# Designing an antibody Fv against Csa5

The target is the type I-A CRISPR-associated protein Csa5 from the TACK group.

Target sequence: MTSREILEEVKKVAKFLGFFTEARIYGPIDKLAKPFTYNDVVSALNDALRQAKVLVETSHEENISGRTLRVIEASRGRKLKAPYIPGSEDLERFLELCSEDLKYAREAALLSFTYAYSYRITPTKEEGGEL

Starting Fv, numbered sequentially along each chain: VH: EVQLQQSGPELVKPGASVKISCKTSGYNFTHHNIYWVKQSLGKSLEWIGGNDPGNGKITYKQFFKGKATLTVDKSSSTAYMELRSLTSEDSAVYYCARPSALNPYGIKFWGQGTSVTVSS VL: DIVMTQSQKFMSTSVGDRVSVTCKSSQNLNSDLAWYQQKPGQSPKALIYSATSRHSGVPDHFTGSGSGTDFTLTISNVQSADLAEYFCQQTLQLPLTFGGGTKLEIK

Predicted starting complex, target first:
């Protein structure tokens, strides 16, 4: 894989993990927030995948600010965009990279904080920010 | 690139033993199991067992307990299978295999195979 | 043990045809099903995982479908290079178990 392809795989996983940060679902993230092994990465991603699939299955579509969005309800009644779930081949490639070097898992975990905000549903300023 | 390179063909007499090697490269040897699979002429593939070099756990299919012994050498990233008390029913091609990272029960990489022929 | 059944042991086809290889499981697998291709004189090669996902480098004329207990590998626009035996495998649990294989022949 080229350096660009590697970065794109890391970003996809970072975006995926960012959902759990924003939703305050810490099980998968906690495994990566302290010193971790390769098996911790595999466990965290499988746990995250299982939880995200359930959330998507129970999600619904809403029209928010003129856009149709797939929405889940997080803690305290917050509405979030449904989790981005990488394809199985993307997850497989990422895990093969982590088997070569755990730095890619550390990079995805750090970058996930950047993507967490992307799951918030914010109204346009024209409408007074009621959502 | 992940590669599993197996030792060459074996022609052996009944009652003998054979030890097949599977040298791995292109990944961290302790991160994945090594599975062993038997393919007899005219029969399906049979899983023999697996060895987890990360934690030392070895699992055998019940039929192969006592027939096969699985070992690893971490320093050379090599897995081994010894077959003992060979009979003509042990004549087959034997594969080492590595599972996928996401699903440890799905095989992603196969060795080239080792032919074992047991004849008098 | 989970029994995997491929009811057709042999299938004949022509270049350009569409062929479907079937596989049935004795238990519900959801999507935990893999397909392998074995060309004459070669080791098996992974084609499909999770019932429908192609491994890297696998041509898109191979399509996996099905869930639960009934699974299909479809080969569209068959090429001479697709002459091989095809095996399914359940990836749900140990012991790993395989279908009996389906040999695809070109007429």
């Amino acid at each position: 894989m080229t350096s660009r392809e590697i970065l794109e795989e890391v970003k996809k996983v970072a975006k995926f993990l960012g959902f759990f940060t924003e939703a305050r679902i810490y099980g998968p993230i906690d495994k990566l927030a302290k010193p971790f092994t390769y098996n911790d990465v595999v466990s965290a991603l499988n746990d995250a995948l299982r939880q995200a699939k359930v959330l998507v299955e129970t999600s619904h579509e809403e029209n928010i600010s003129g856009r149709t969005l797939r929405v889940i309800e997080a803690s305290r009644g917050r509405k979030l965009k449904a989790p981005y779930i990488p394809g199985s081949e993307d997850l497989e490639r990422f895990l093969e990279l982590c088997s070569e070097d755990l730095k890619y898992a550390r990079e995805a975990a750090l970058l996930s904080f950047t993507y967490a905000y992307s799951y918030r549903i914010t109204p346009t300023k024209e409408e007074g920010g009621e959502l | 690139e992940v590669q599993l390179q197996q030792s060459g063909p074996e022609l052996v007499k009944p009652g003998a033993s054979v030890k097949i090697s599977c040298k791995t490269s292109g990944y961290n040897f302790t991160h994945h199991n090594i599975y062993w699979v038997k393919q007899s002429l005219g029969k399906s593939l049979e899983w023999i067992g697996g060895n987890d070099p990360g934690n030392g756990k070895i699992t055998y299919k019940q039929f192969f307990k006592g027939k096969a012994t699985l070992t690893v050498d971490k320093s050379s990233s090599t897995a081994y299978m010894e077959l003992r008390s060979l009979t003509s029913e042990d004549s087959a091609v034997y594969y080492c295999a590595r599972p996928s990272a996401l699903n440890p029960y799905g095989i992603k990489f196969w060795g080239q195979g080792t032919s074992v022929t047991v004849s008098s | 043990d989970i029994v995997m059944t491929q009811s057709q042991k042999f299938m004949s086809t022509s270049v350009g045809d569409r062929v479907s290889v079937t596989c049935k499981s004795s238990q519900n697998l959801n999507s935990d099903l893999a397909w392998y291709q074995q060309k004459p004189g070669q080791s098996p090669k992974a084609l499909i995982y999770s019932a429908t996902s192609r491994h890297s480098g696998v041509p898109d004329h191979f399509t996996g479908s099905g869930s639960g207990t009934d699974f299909t590998l479809t080969i569209s626009n068959v090429q001479s290079a697709d002459l091989a035996e095809y095996f399914c495998q359940q990836t749900l649990q140990l012991p790993l178990t395989f279908g009996g294989g389906t040999k695809l022949e070109i007429k």

All structures and binding changes here are computed predictions rather than measurements.

## Variant 1

Q: Light-chain framework residue Tyr49 rests against target Ser88 and hydrogen-bonds to the backbone of target Glu89. What is the verdict on changing tyrosine 49 to lysine?

A: Beneficial, by prediction, and the variant becomes the current lead. Lys49 forms a salt bridge with target Glu89, so a positive charge probably suits this acidic spot. Hydrogen bonds also appear from the heavy-chain Asn28 backbone to target Ser99 and from heavy-chain His32 to target Tyr38.

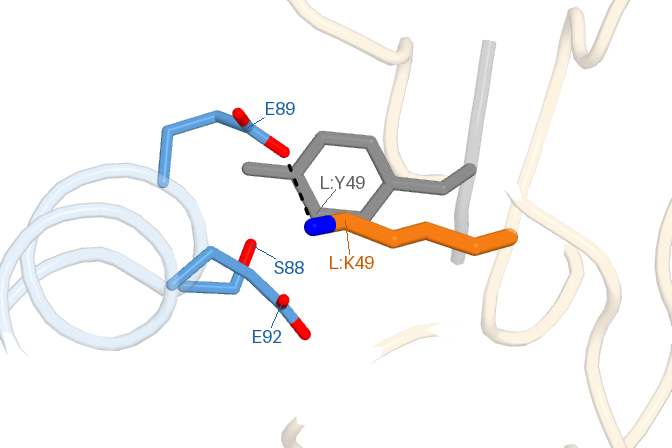
Light-chain tyrosine 49 (gray) to lysine (orange), with target Ser88, Glu89 and Glu92 (blue). The close-ups each come from a single predicted structure, whose polar contacts are dashed; the text goes by what most predictions agree on, which may be fewer bonds.

## Variant 2

Q: Heavy-chain Leu102, in CDR-H3, lies against target Leu91, Glu92 and Leu95, and its backbone hydrogen-bonds to that glutamate. Claim: changing leucine 102 to glutamate leaves predicted binding about equal. True or false?

A: False; predicted binding is far worse, and the edit is dropped. The variant cannot be placed reliably on the target. A negative charge is probably unwelcome among leucines and beside another glutamate.

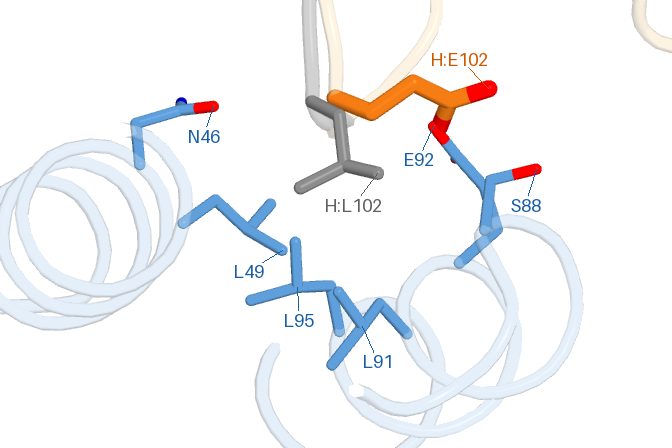
Heavy-chain leucine 102 to glutamate, overlaid on the earlier pose, with target Asn46, Leu49, Ser88, Leu91, Glu92 and Leu95.

## Variant 3

Q: Light-chain Ser53, in CDR-L2, has no consistent target contact. After changing serine 53 to aspartate, does the variant bind less or more avidly than the current lead?

A: More avidly, as modelled, so it takes the lead. Asp53 only grazes target Ser88, which does little to explain the gain.

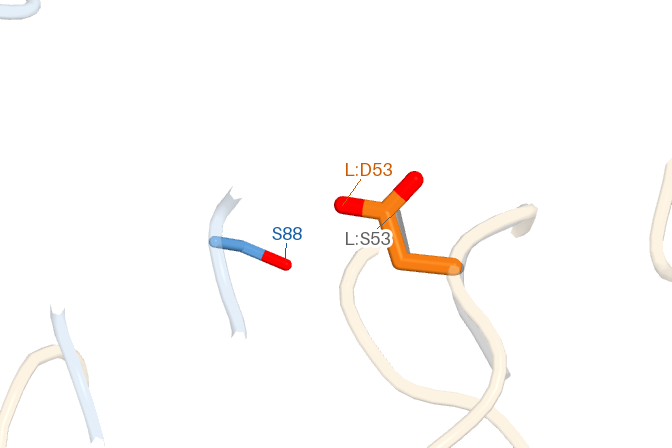
Light-chain serine 53 to aspartate, with target Ser88.

## Variant 4

Q: Heavy-chain His31, in CDR-H1, touches target Tyr38 and Ser99, hydrogen-bonding to the latter. Heavy-chain Thr30 has no lasting contact, and heavy-chain Ser100 brushes target Glu92. If we change threonine 30 to asparagine, histidine 31 to asparagine and serine 100 to alanine, do we lose affinity?

A: No, predicted affinity rises, and all three edits join the current lead. Asn31 still meets target Tyr38 and Ser99 and adds a hydrogen bond to that serine's backbone. Asn30 and Ala100 engage as little as their predecessors.

Elsewhere, heavy-chain His32 gains a hydrogen bond to target Ser99, as does the heavy-chain Asn28 backbone to target Glu100, while some contacts with target Glu89 disappear. Better hydrogen bonding around target Ser99 may explain the gain, but no single edit can be credited.

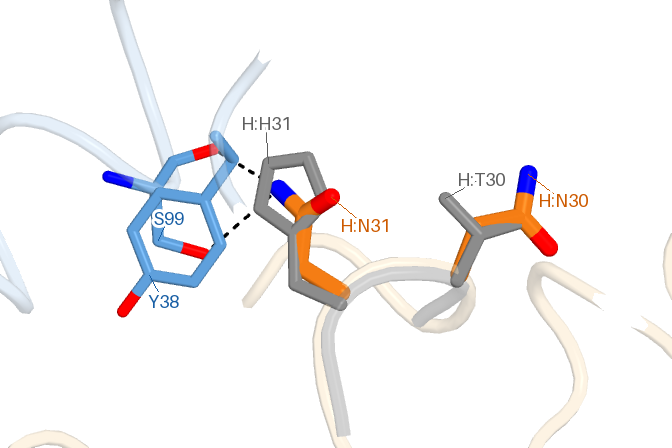
Heavy-chain histidine 31 to asparagine and threonine 30 to asparagine, with target Tyr38 and Ser99.

## Variant 5

Q: Heavy-chain Leu102 now nestles among target Leu49, Leu91 and Leu95, its backbone hydrogen-bonding to target Asn46 and Glu92. What is the verdict on leucine 102 to phenylalanine?

A: Strongly detrimental in the prediction, so leucine stays. Phe102 touches target Leu49, Ser88 and Leu91 but loses target Leu95 and the backbone hydrogen bonds. Being hydrophobic seems insufficient here, as the larger, flat ring probably displaces the loop.

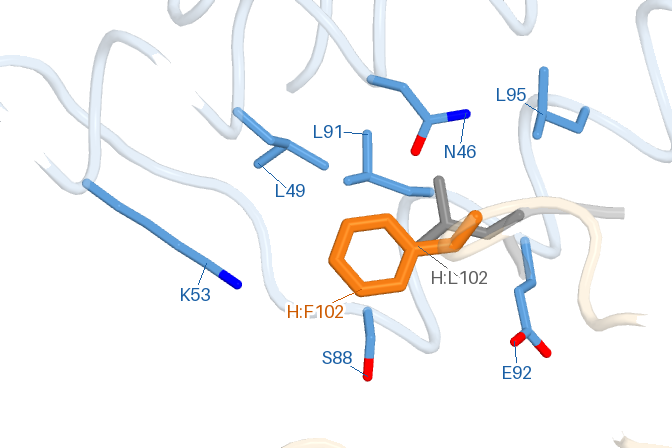
Heavy-chain leucine 102 to phenylalanine, with target Asn46, Leu49, Ser88, Leu91, Glu92 and Leu95.

## Variant 6

Q: Heavy-chain Lys108, in CDR-H3, leans on target Glu92 and forms salt bridges with it and target Glu96. Claim: the lysine 108 to asparagine variant and the current lead are predicted to bind about equally. True or false?

A: False; computed binding is much weaker, and lysine is retained. No dependable bound structure emerges. Short, neutral asparagine cannot form those salt bridges, which is the likely cause.

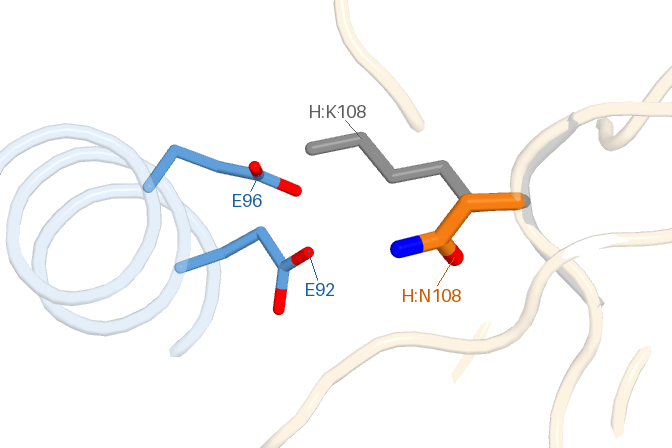
Heavy-chain lysine 108 to asparagine, overlaid on the earlier pose, with target Glu92 and Glu96.

## Variant 7

Q: In the current lead, light-chain Asp53 hydrogen-bonds to target Ser88. Does changing aspartate 53 to tyrosine make the Fv bind less or more avidly?

A: Far less avidly, by prediction, and the lead stands. The binding arrangement is too uncertain to reveal new contacts. The bulky ring may be unable to reproduce aspartate's short-range hydrogen bond.

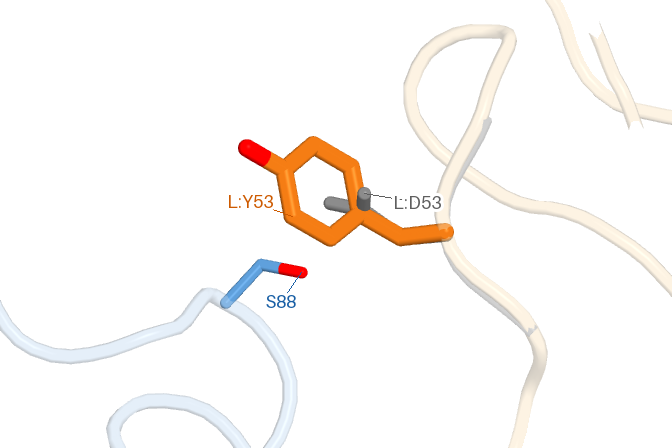
Light-chain aspartate 53 to tyrosine, overlaid on the earlier pose, with target Ser88.

## Variant 8

Q: Heavy-chain Asn31 sits against target Tyr38 and hydrogen-bonds to the side chain and backbone of target Ser99. If we change asparagine 31 to tryptophan, do we lose affinity?

A: Yes, predicted affinity falls sharply, so asparagine stays. Trp31 touches the same residues without hydrogen-bonding to them, and the heavy-chain Asn28 backbone switches from target Glu100 to Ser99. Added bulk apparently cannot replace a compact amide's polar bonds.

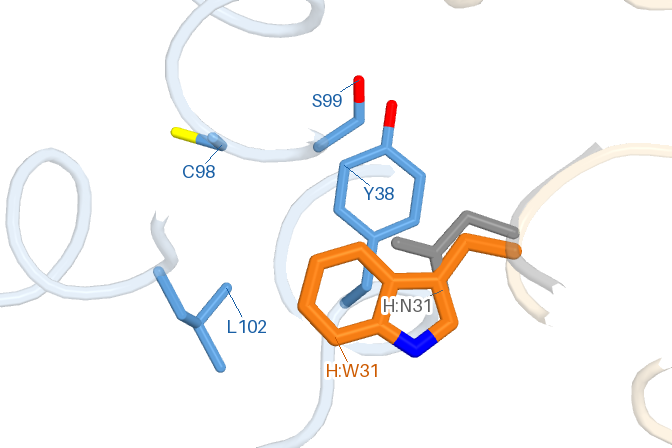
Heavy-chain asparagine 31 to tryptophan, with target Tyr38, Cys98, Ser99 and Leu102.

## Variant 9

Q: Heavy-chain His32, in CDR-H1, contacts target Tyr38 and hydrogen-bonds to target Ser99. What is the verdict on histidine 32 to valine?

A: Highly detrimental, as computed, and the edit is discarded. Val32 still meets target Tyr38, but its side chain cannot hydrogen-bond. Heavy-chain Asn31 also loses its bond to the target Ser99 side chain, suggesting that histidine supports a shared polar network.

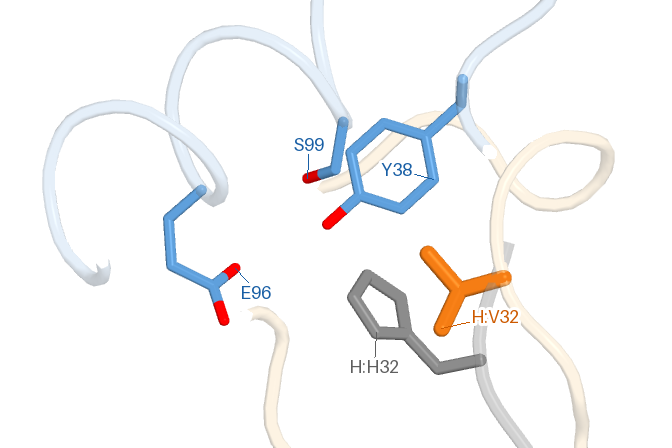
Heavy-chain histidine 32 to valine, with target Tyr38, Glu96 and Ser99.

## Variant 10

Q: Light-chain Asp53 hydrogen-bonds to target Ser88. Claim: returning aspartate 53 to serine leaves predicted binding about equal. True or false?

A: False; modelled binding is far worse, so aspartate remains. Ser53 merely skims target Ser88, perhaps because it is too short to keep the hydrogen bond.

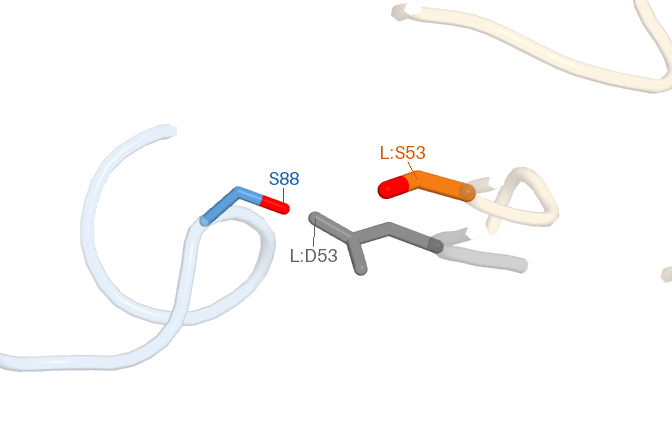
Light-chain aspartate 53 to serine, with target Ser88.

## Variant 11

Q: The heavy-chain Asn28 backbone hydrogen-bonds to target Glu100, heavy-chain Lys108 pairs with target Glu92 and Glu96, and light-chain His55 grazes target Glu89. With asparagine 28 to threonine, lysine 108 to asparagine and histidine 55 to arginine, is binding less or more avid?

A: Much less avid, by prediction, and none is kept. The complex cannot be modelled with confidence. The lysine edit was very costly alone and could account for this, leaving the other edits' effects unknown.

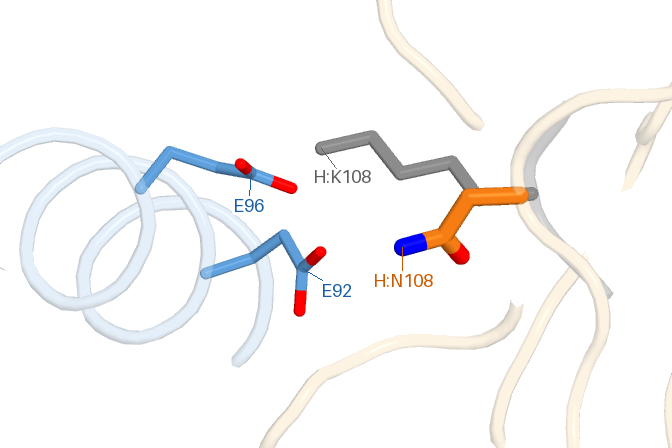
Heavy-chain lysine 108 to asparagine, overlaid on the earlier pose, with target Glu92 and Glu96.

## Variant 12

Q: Heavy-chain Gly26 brushes target Glu100. Light-chain Lys49 touches target Ser88 and salt-bridges target Glu89, while light-chain Asp53 hydrogen-bonds to that serine. If we change glycine 26 to phenylalanine, lysine 49 to leucine and aspartate 53 to glutamate, do we lose affinity?

A: Yes, expected affinity falls, and the lead holds. Phe26 remains peripheral and Glu53 keeps the hydrogen bond, but Leu49 has no stable contact. Heavy-chain Lys108 also loses its salt bridge to target Glu96. Lost charge pairing is a plausible cause, though the edits cannot be separated.

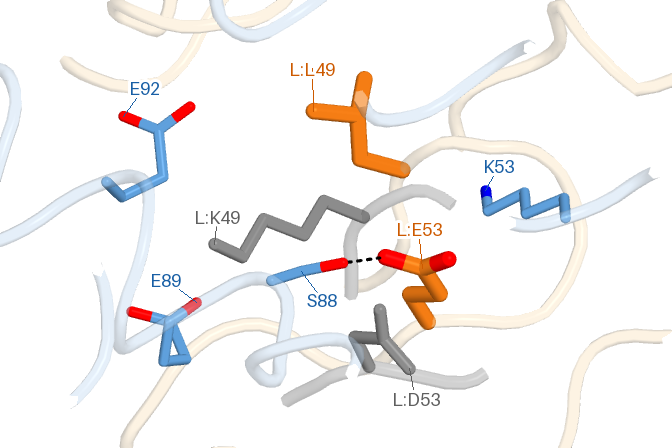
Light-chain lysine 49 to leucine and aspartate 53 to glutamate, with target Lys53, Ser88, Glu89 and Glu92.

## Variant 13

Q: Heavy-chain Tyr27 and Ala100 lightly touch target Glu100 and Glu92, respectively, while heavy-chain His32 engages target Tyr38 and Ser99. What is the verdict on combining tyrosine 27 to threonine, histidine 32 to tyrosine and alanine 100 to valine?

A: Severely detrimental, as modelled, so the lead is unchanged. Thr27 and Val100 make little contact, and Tyr32 hydrogen-bonds to target Tyr38 and Glu96 instead of Ser99. Heavy-chain Lys108 loses its bridge to target Glu96, and light-chain Asp53 its bond to target Ser88. Together, the edits may unsettle both chains' fit.

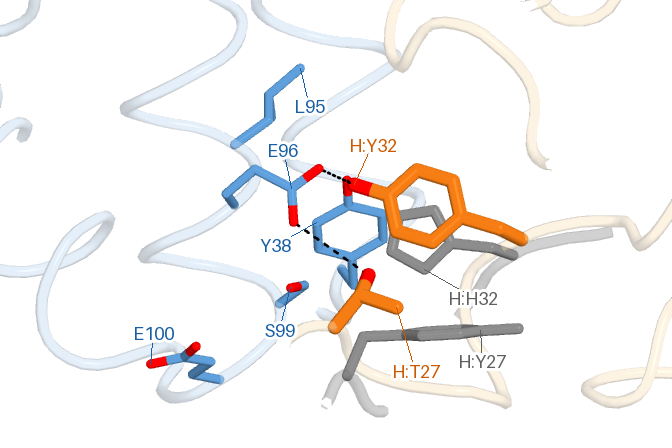
Heavy-chain histidine 32 to tyrosine and tyrosine 27 to threonine, with target Tyr38, Leu95, Glu96, Ser99 and Glu100.

## Variant 14

Q: Heavy-chain Phe109, in CDR-H3, just reaches target Glu96. Claim: changing phenylalanine 109 to tyrosine leaves predicted binding about equal. True or false?

A: True, the predictions are about equal, and the lead keeps phenylalanine. Tyr109 makes the same glancing contact, so its hydroxyl seems to add little.

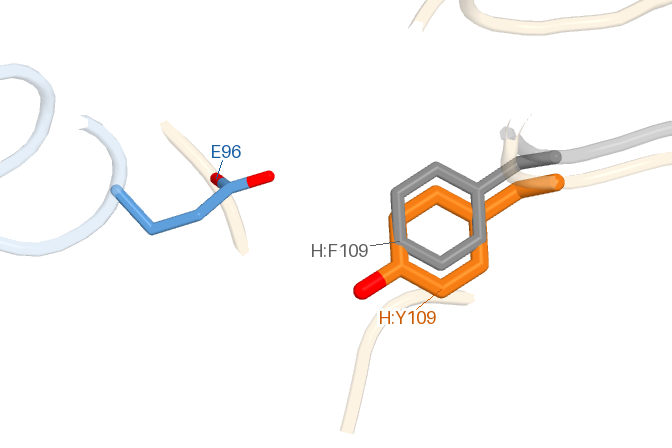
Heavy-chain phenylalanine 109 to tyrosine, with target Glu96.

## Variant 15

Q: Light-chain Asp53 shares a hydrogen bond with target Ser88. Does the aspartate 53 to alanine variant bind less or more avidly than the current lead?

A: Less avidly, by prediction, and it is set aside. Ala53 hardly contacts target Ser88, and light-chain Lys49 no longer presses against target Glu89. The missing hydrogen bond probably matters, although the contacts do not explain why alanine costs less than serine.

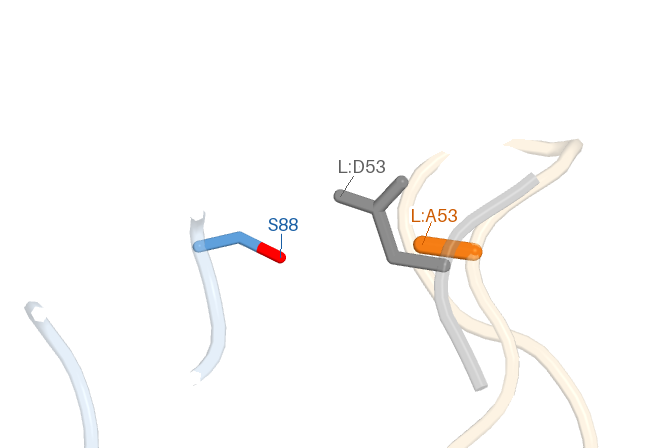
Light-chain aspartate 53 to alanine, with target Ser88.

## Variant 16

Q: Heavy-chain Asn31 and His32 engage target Tyr38 and Ser99. Heavy-chain Ala101 rests on target Leu95, its backbone hydrogen-bonding to target Glu92. If we change asparagine 31 to phenylalanine, histidine 32 to serine and alanine 101 to tryptophan, do we lose affinity?

A: Yes, computed affinity drops steeply, and the edits are not kept. Without a trustworthy bound structure, disrupted polar bonds and crowding near target Leu95 are only possible explanations.

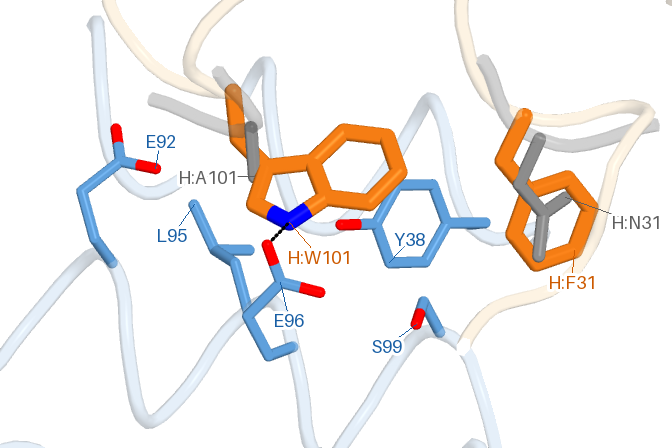
Heavy-chain alanine 101 to tryptophan and asparagine 31 to phenylalanine, with target Tyr38, Glu92, Leu95, Glu96 and Ser99.

## What the target wants

Variant 4 is the best overall, with a confidently modelled interface and far better predicted binding than the start. It carries light-chain Lys49 and Asp53 with heavy-chain Asn30, Asn31 and Ala100.

Final Fv: VH: EVQLQQSGPELVKPGASVKISCKTSGYNFNNHNIYWVKQSLGKSLEWIGGNDPGNGKITYKQFFKGKATLTVDKSSSTAYMELRSLTSEDSAVYYCARPAALNPYGIKFWGQGTSVTVSS VL: DIVMTQSQKFMSTSVGDRVSVTCKSSQNLNSDLAWYQQKPGQSPKALIKSATDRHSGVPDHFTGSGSGTDFTLTISNVQSADLAEYFCQQTLQLPLTFGGGTKLEIK

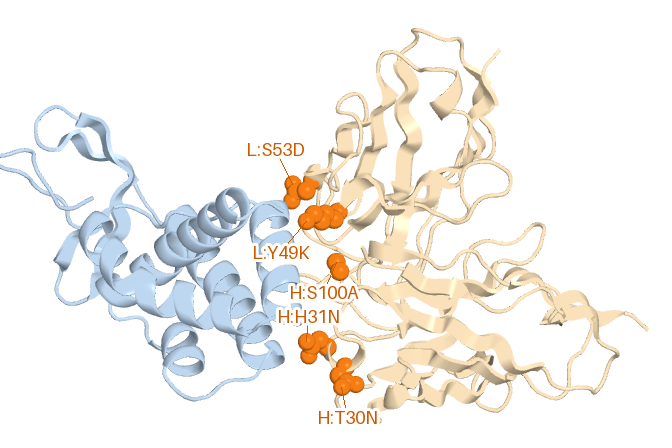
The final complex, with the target pale blue, the binder pale orange and side chains that differ from the start as orange spheres.

On this acidic, helical surface, the predictions favor well-placed positive charges: heavy-chain Lys108 for target Glu92 and Glu96, and light-chain Lys49 for target Glu89. Heavy-chain Arg98, never varied, also pairs with target Glu96.

Against the target's leucine patch they favor aliphatic heavy-chain Leu102, with small Ala101 beside it in the loop. The target's serines are best met by hydrogen-bonding side chains: heavy-chain Asn31 and His32 at target Ser99, where both also rest on target Tyr38, and light-chain Asp53 at target Ser88.

The predictions disfavor removing the heavy-chain Lys108 charge, placing glutamate or phenylalanine at heavy-chain 102, trading hydrogen bonds for hydrophobic contact at heavy-chain 31 or 32, and using serine, alanine or tyrosine at light-chain 53.